# Minibinder variants against a bacterial DUF2590 family protein

How do you cover exposed leucine and isoleucine side chains when charged groups sit right beside them? This site on a bacterial DUF2590 family protein mixes both along one helix, next to a proline-glycine loop and a strand bearing a glutamate. Burying nonpolar surface usually pays, while stripping water from an unpartnered charge is costly. All structures and outcomes here are model predictions, so experiments could show something different.

Target sequence: MKYIDLLISNDDLTPDAGGIPEKIADRASIAQDLVHMIRESGLLTEMLANRDAGARRLNMIKITLAVDDDERIVPGTAEITETSLGTYLLTAETVDYGPLSMTLEA

Starting binder: SEFLDKLEELKERLRKGEDPIKLAEEFAKEVAKEVPEISEKEIEEVVEAVKNRDRKRFEELQKKFENSSIDVQLFVLAMLLVLRYLLR

The predicted pose of the binder on its target:
């Protein structure tokens, strides 16, 4: 089973600050869109099936490029790392709402 | 041998504001020297599509190389990153 966690990496994320709930919601909306796009791509499923480490690294790069293609993301800022077997951390800078991160499980 | 680390370096250099076209040409020169599976003519076609910001032509070339070797696919992905920087 694959699970996606939305992580908020901004220390000023209090719900009662003006604009902060909107920034959290906007980053969450962006992250949800990105998760959906990544899952629809099939790239994570291919990484489960493929035993070749080079081919997995290729798909990880394809994911970062797909994220960079979103106009709400600062190009070249998407990074993906394997944090444990089958679990990946994706981070990126949004144009207007600060950094985002999310956990992708294959 | 593999270009994965070079692609990550390219991303960092683009983010720091280095010239995307210069970086594309530098990466292409290394591919021409080290990746026999793609010809110099084919490399030039990809680089020219990027320099011209020709997204449609680039997508045709990307499809042409979709089943190529890992190193050729990494070259095309590096050029896609440069193209997206130029089009933003």
């Amino acid at each position: 089973m694959k699970y996606i966690d939305l992580l908020i990496s901004n220390d000023d994320l209090t719900p009662d600050a003006g604009g902060i709930p909107e920034k959290i919601a906007d980053r969450a909306s962006i992250a949800q869109d990105l998760v959906h796009m990544i899952r629809e791509s099939g790239l994570l499923t291919e990484m489960l099936a493929n035993r070749d480490a080079g081919a997995r690294r290729l798909n990880m790069i394809k994911i970062t490029l797909a994220v960079d293609d979103d106009e709400r993301i600062v190009p070249g800022t998407a990074e993906i790392t394997e944090t444990s077997l089958g679990t990946y951390l994706l981070t990126a800078e949004t144009v207007d709402y600060g950094p985002l991160s999310m956990t992708l499980e294959a | 041998s593999e270009f994965l680390d070079k692609l990550e370096e390219l991303k960092e250099r683009l983010r720091k504001g280095e010239d995307p076209i210069k970086l594309a040409e530098e990466f292409a020169k290394e591919v021409a020297k080290e990746v026999p599976e793609i010809s110099e003519k084919e490399i030039e076609e990809v680089v020219e599509a990027v320099k011209n910001r020709d997204r449609k032509r680039f997508e045709e070339l990307q499809k042409k190389f979709e089943n190529s070797s890992i190193d050729v696919q990494l070259f095309v992905l590096a050029m896609l990153l440069v193209l997206r920087y130029l089009l933003r």

Helix 1 of the binder places Leu4 and Leu7 against target Ile61, with Lys11 and Arg15 reaching toward the loop around target Gly76. Helix 5 lays Leu74, Leu77 and Leu81 along target Leu58 and Leu65. Each variant is made from, and compared with, the working design, meaning the best one so far.

## p.Arg15Gln + p.Leu81His

This pair is disfavored by the calculation. Beforehand, binder Arg15 rests on target Thr77 and binder Leu81 on target Leu65. The variant cannot be placed reliably, so its contacts are unknown. A polar histidine may suit that leucine surface poorly, but either mutation could be responsible, and both are dropped.

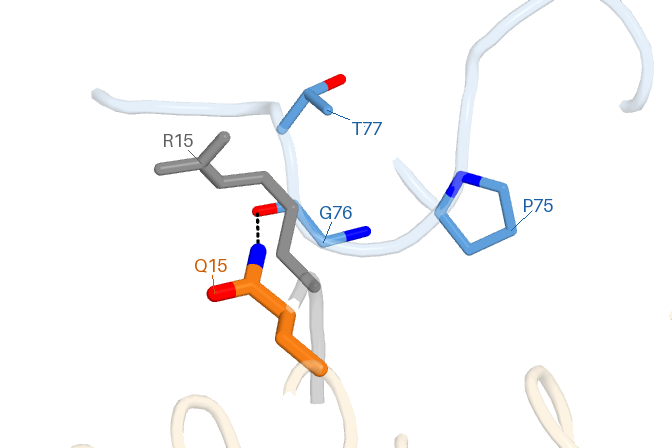
The p.Arg15Gln site, with the old side chain gray, the new one orange, and target Pro75, Gly76 and Thr77 blue. Each close-up shows one of several predicted models, with close polar atoms joined by dashes; the text goes by what most predictions agree on, which may be fewer bonds.

## p.Gln73Thr

Predicted binding is essentially unchanged. The shorter threonine loses the glutamine's contact with target Leu58, but binder Leu4 picks up that residue and binder Lys11 pairs with target Asp68, perhaps compensating. Gln73 stays.

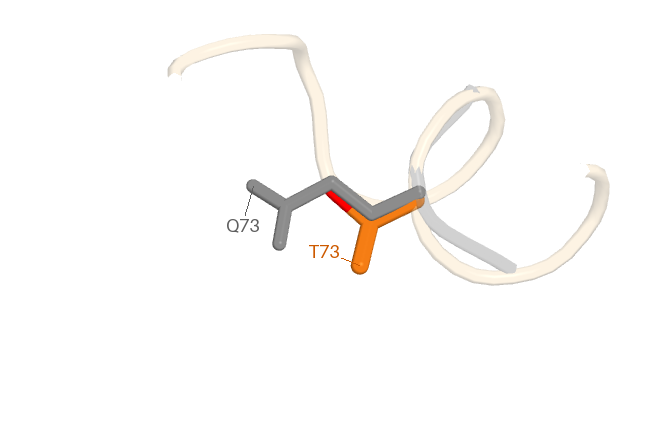
The p.Gln73Thr site, with the old binder overlaid on the new pose.

## p.Arg88Lys

The calculation has no real preference here. Either basic side chain at the binder's C terminus lies against target Pro75. A salt bridge also appears between binder Arg15 and target Glu79, without evident benefit, and Arg88 is retained.

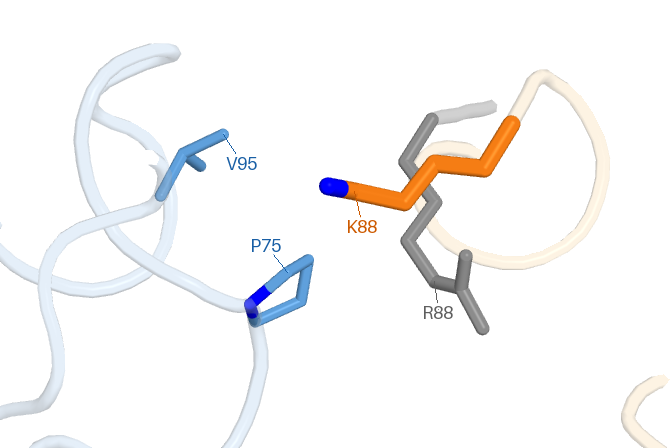
The p.Arg88Lys mutation beside target Pro75 and Val95.

## p.Tyr85Asn

Computed binding stays about level. The tyrosine touches target Pro75, whereas the asparagine variant has no trustworthy pose, so contacts cannot explain the tie. The starting binder remains the working design.

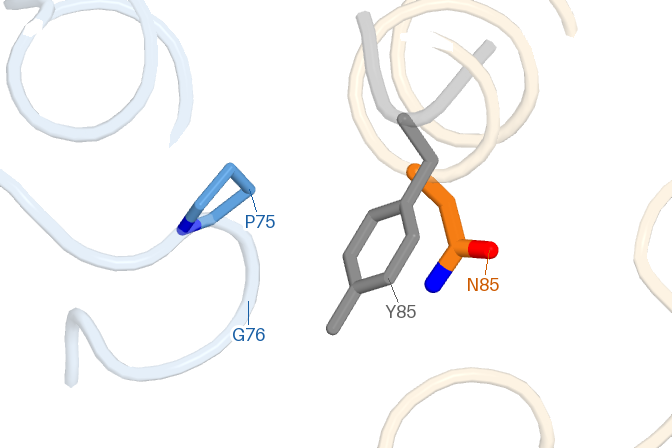
The p.Tyr85Asn mutation with target Pro75 and Gly76.

## p.Leu4Phe

This mutation brings a large predicted gain. Leucine on helix 1 reaches target Arg57 and Ile61; phenylalanine keeps both and adds Gly54 and Leu58. Binder Ile70 also settles against target Gly54. Glycine leaves an open patch on a helix surface, and the broad ring probably covers it better than leucine can. Phe4 enters the working design.

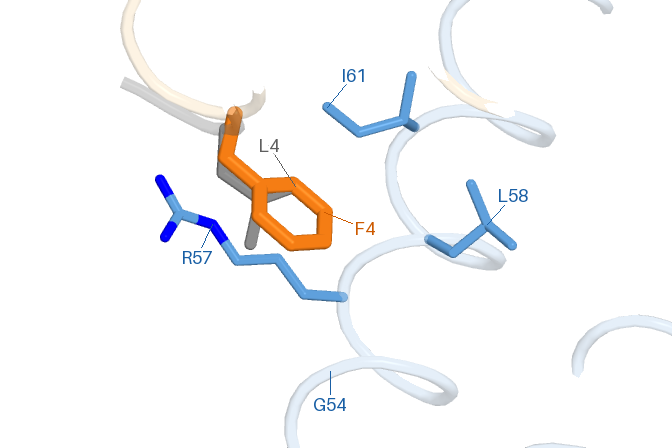
The p.Leu4Phe mutation among target Gly54, Arg57, Leu58 and Ile61.

## p.Tyr85Phe

Computed binding goes up. In the Phe4 background, binder Tyr85 has no consistent partner, while phenylalanine lies on target Pro75 and Gly76. Removing the hydroxyl may make the ring easier to bury against this loop. Binder Leu77 and Leu80 also gain contact with target Leu58 and Leu65, respectively, and binder Arg15 pairs with target Glu79. Phe85 is carried forward.

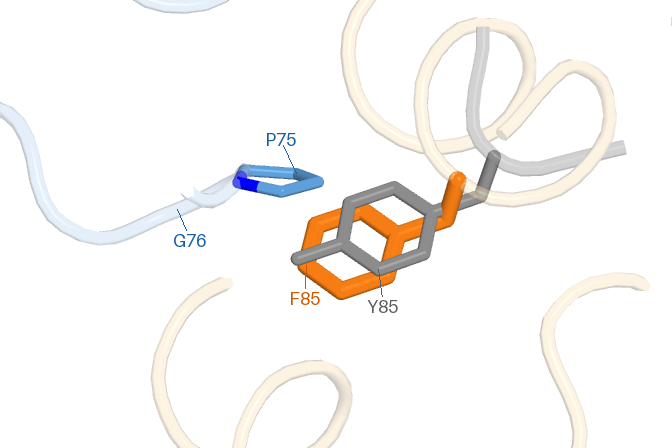
The p.Tyr85Phe mutation next to target Pro75 and Gly76.

## p.Lys11Tyr + p.Phe85Leu

Together these leave predicted binding about the same, although the pose shifts. Binder Lys11 contacts target Gly76 and the Ala78 backbone; tyrosine instead meets target Leu65 and hydrogen-bonds to Asp68. Binder Leu85 loses the ring's hold on the target loop, and binder Leu7 leaves target Ile61. Gains and losses may cancel, and neither mutation is kept.

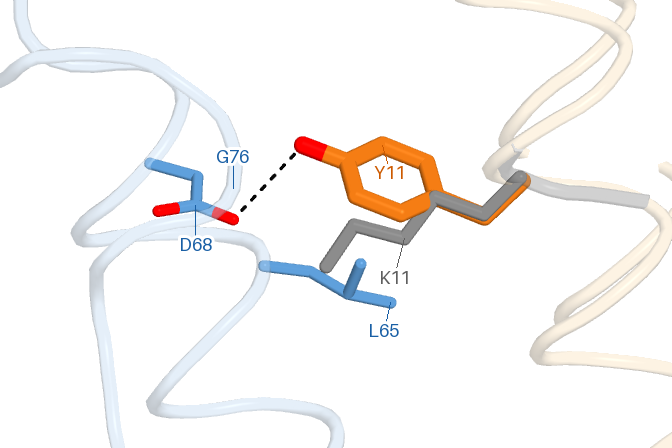
The p.Lys11Tyr site with target Leu65, Asp68 and Gly76, the old binder overlaid on the new pose.

## p.Ile70Glu

There is no clear predicted gain or loss. Glutamate gives up the isoleucine's contact with target Gly54 and brings a negative charge near target Asp52. That looks unfavorable, but water may screen the repulsion. Ile70 stays.

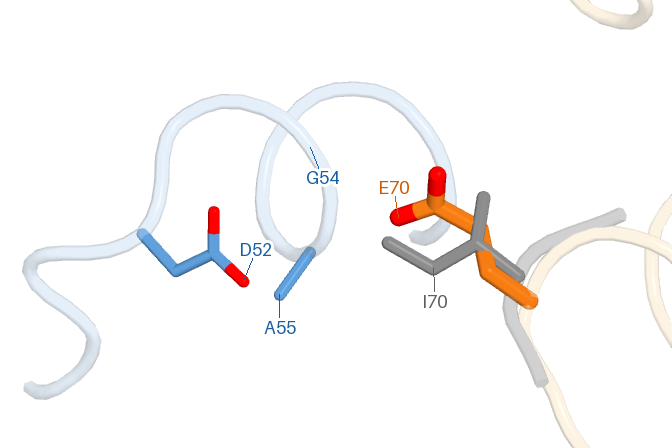
The p.Ile70Glu mutation near target Asp52, Gly54 and Ala55.

## p.Leu77Gln + p.Leu80Tyr

This variant is expected to be a weaker binder. Binder Leu77 spans target Leu58, Lys62 and Leu65, and glutamine retains only Leu65. Binder Tyr80 preserves its position's contact with target Leu65 and adds a hydrogen bond to Asp69. Lost nonpolar packing at 77 is a plausible cause, though the mutations are not tested separately. Both are dropped.

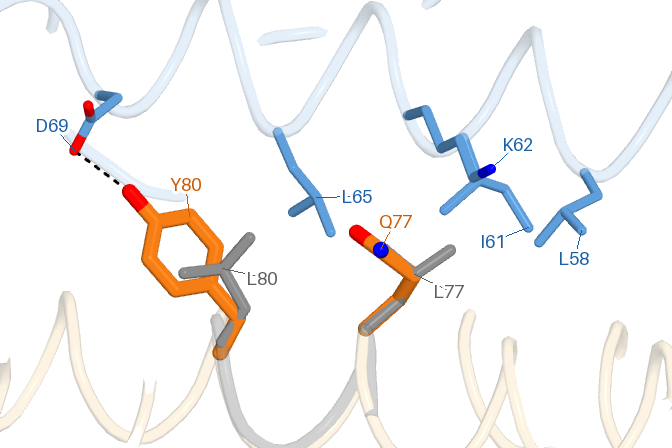
The p.Leu77Gln + p.Leu80Tyr pair with target Leu58, Ile61, Lys62, Leu65 and Asp69.

## p.Leu7Tyr + p.Arg88Gly

Predicted binding is improved. Binder Tyr7 sits on target Ile61, as the leucine does. Glycine gives up everything binder Arg88 has in the working design: contact with target Pro75 and hydrogen bonds to the backbone of Asp68, Glu71 and Ile73. The contacts do not explain this result, and neither mutation can be credited alone. Both join the working design.

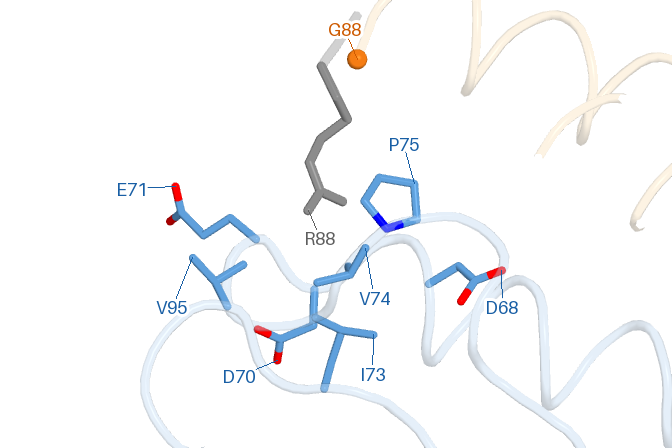
The p.Arg88Gly site with target residues including Asp68, Glu71, Ile73 and Pro75.

## p.Gln73Trp

Computed binding hardly moves. Tryptophan keeps the contact with target Leu58 and extends to Lys62, while binder Arg55 pairs with target Asp69. Since threonine also ties, size at binder position 73 seems to matter little. Gln73 remains.

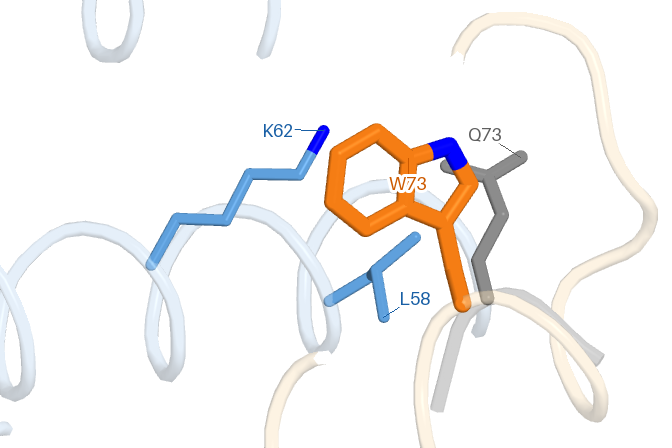
The p.Gln73Trp mutation beside target Leu58 and Lys62.

## p.Ile70Glu in the Tyr7 and Gly88 background

The mutation is again neutral in the calculation. This time glutamate touches target Gly54 and Leu58, still close to the like charge of Asp52. Binder Arg84 gains contact with target Pro75 but loses its salt bridge to Asp69. The working design is unchanged.

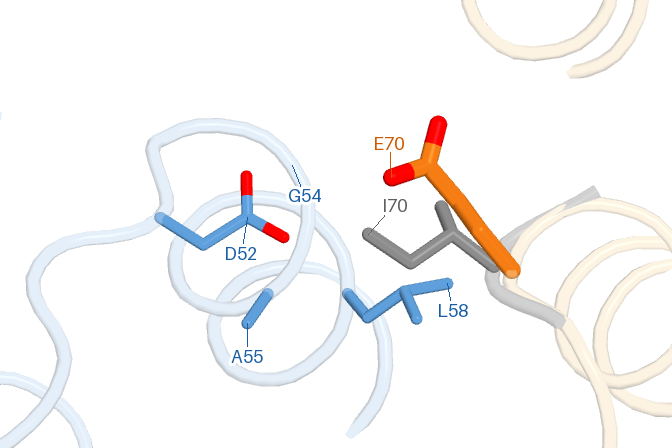
The p.Ile70Glu mutation with target Asp52, Gly54, Ala55 and Leu58.

## p.Ile70Val

Valine is expected to bind about as well as isoleucine. Though smaller, it touches target Leu58 as well as Gly54. Together with the glutamate results, this suggests a tolerant position. Ile70 is retained.

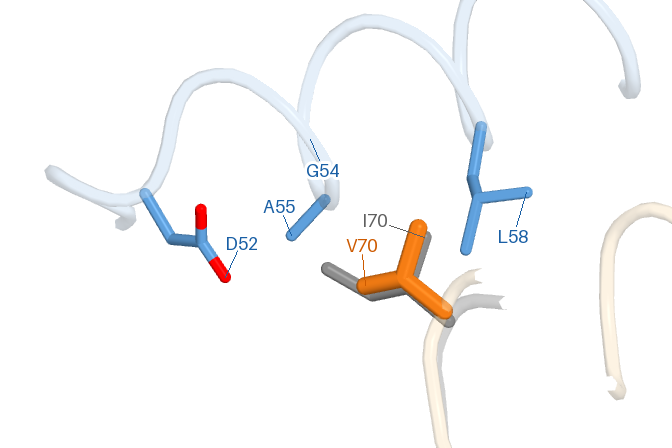
The p.Ile70Val mutation with target Asp52, Gly54, Ala55 and Leu58.

## p.Arg84Ser

Predicted binding holds steady. Binder Arg84 forms a salt bridge with target Asp69 and a hydrogen bond to the backbone of target Leu65, while serine makes no lasting contact. Those polar bonds may only just repay the cost of desolvating and ordering an arginine. Serine is not adopted.

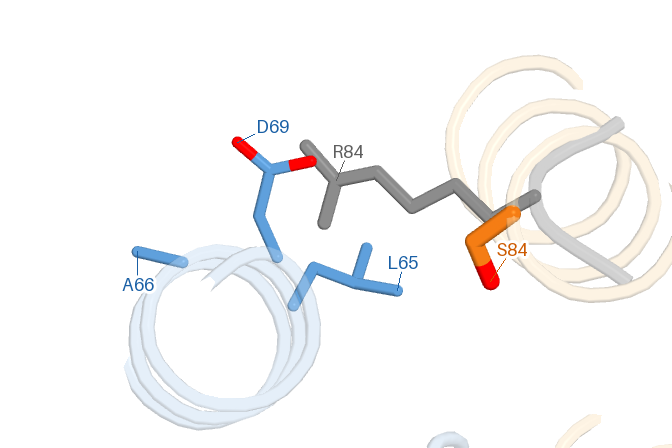
The p.Arg84Ser mutation near target Leu65, Ala66 and Asp69.

## p.Arg84Ile

Isoleucine is favored by the calculation. It replaces the arginine's polar bonds with packing against target Asp68, Asp69 and Pro75. Meanwhile Arg55, on binder helix 4, takes over the salt bridge to target Asp69, and binder Leu80 meets target Leu65. The benefit may come from compact packing while the acid still has a partner. Ile84 is carried forward.

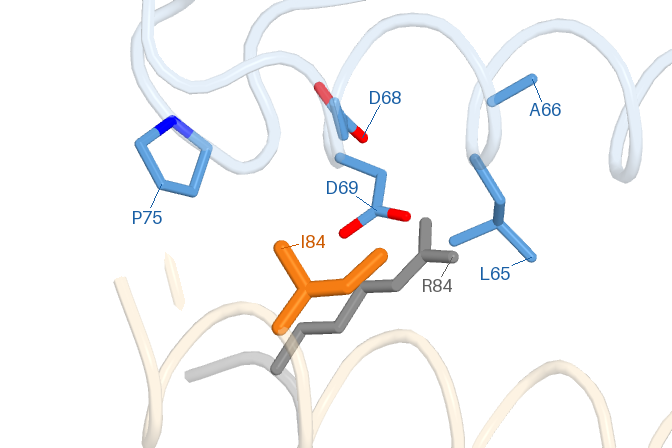
The p.Arg84Ile mutation among target Leu65, Ala66, Asp68, Asp69 and Pro75.

## p.Glu8Arg

This charge reversal makes little difference to computed binding. Binder Glu8 sits near target Glu79, and arginine turns that like-charge pairing into a salt bridge. However, binder Ile84 exchanges target Pro75 for Leu65, and surface salt bridges are often worth little in water. Glu8 stays.

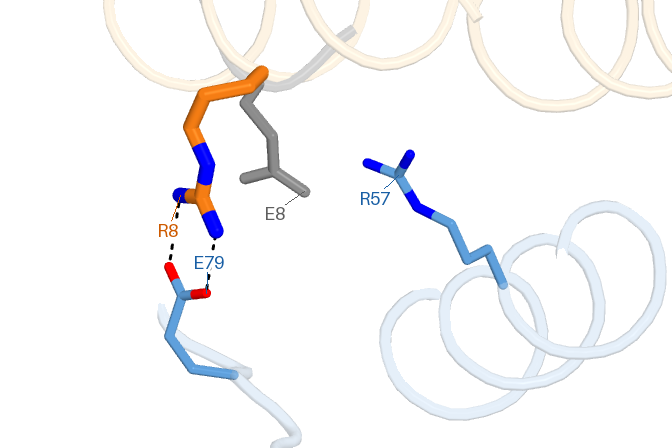
The p.Glu8Arg mutation with target Arg57 and Glu79.

## p.Ile84Leu

The calculation rates the two isomers about equally. Leucine keeps target Asp68 and Asp69 but loses Pro75, while binder Gln73 gains a hydrogen bond to target Lys62. Aliphatic character at 84 may matter more than exact branching. Ile84 remains.

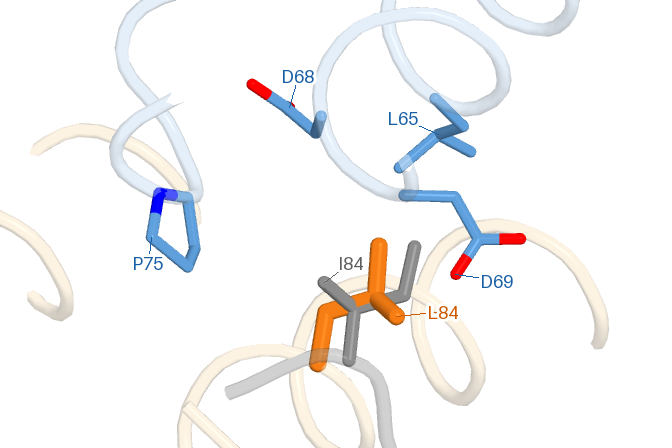
The p.Ile84Leu mutation beside target Leu65, Asp68, Asp69 and Pro75.

## p.Arg13Lys

No appreciable change in binding is predicted. Neither side chain at this helix 1 position engages the target consistently, and the charge is conserved. Arg13 is kept.

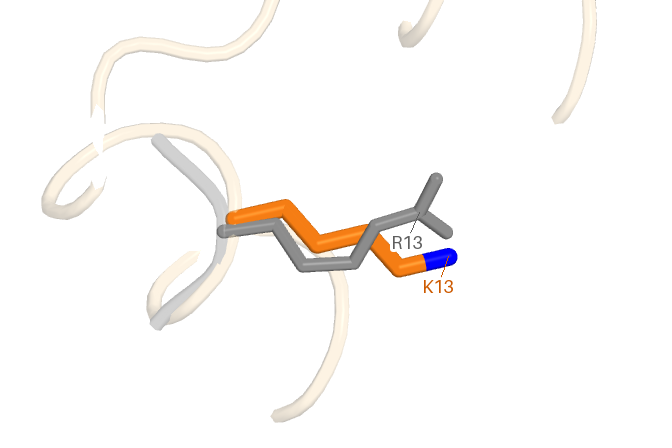
The p.Arg13Lys site on the binder.

## What this target wants from a binder

The best design overall carries p.Leu4Phe + p.Leu7Tyr + p.Arg84Ile + p.Tyr85Phe + p.Arg88Gly. It is expected to be a much stronger binder than the start, and its interface is modelled with confidence.

Final sequence: SEFFDKYEELKERLRKGEDPIKLAEEFAKEVAKEVPEISEKEIEEVVEAVKNRDRKRFEELQKKFENSSIDVQLFVLAMLLVLIFLLG

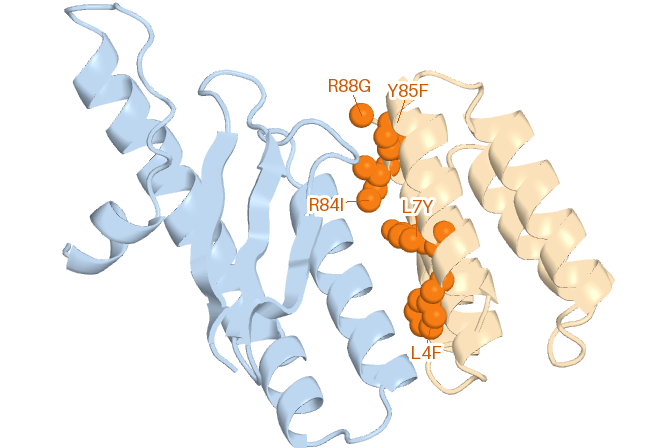
The whole final complex, with the target pale blue, the binder pale orange and side chains that differ from the start as orange spheres.

The predictions favor nonpolar coverage of the target helix and its neighboring loop. The clearest preference is for phenylalanine at binder position 4, over target Gly54, Arg57, Leu58 and Ile61. At the other end, they favor isoleucine or leucine at binder position 84, against target Asp68 and Asp69. Phenylalanine is preferred to tyrosine at binder position 85, on target Pro75 and Gly76, although the ties involving asparagine and leucine suggest a ring is not essential. Binder Tyr7 and Gly88 are supported only as a pair.

Between the ends, binder Leu74, Leu77, Leu80 and Leu81 cover target Leu58 and Leu65. Around them, binder Lys11 and Arg15 pair with target Glu79, and binder Arg55 with target Asp69. Added salt bridges do not reliably bring a predicted gain, and binder positions 70 and 73 tolerate every substitution tried.

The thing to avoid appears to be polarity in the leucine row. Both disfavored variants put a polar residue at binder position 77 or 81, each alongside a second mutation, so with that caveat the predictions favor keeping those positions aliphatic.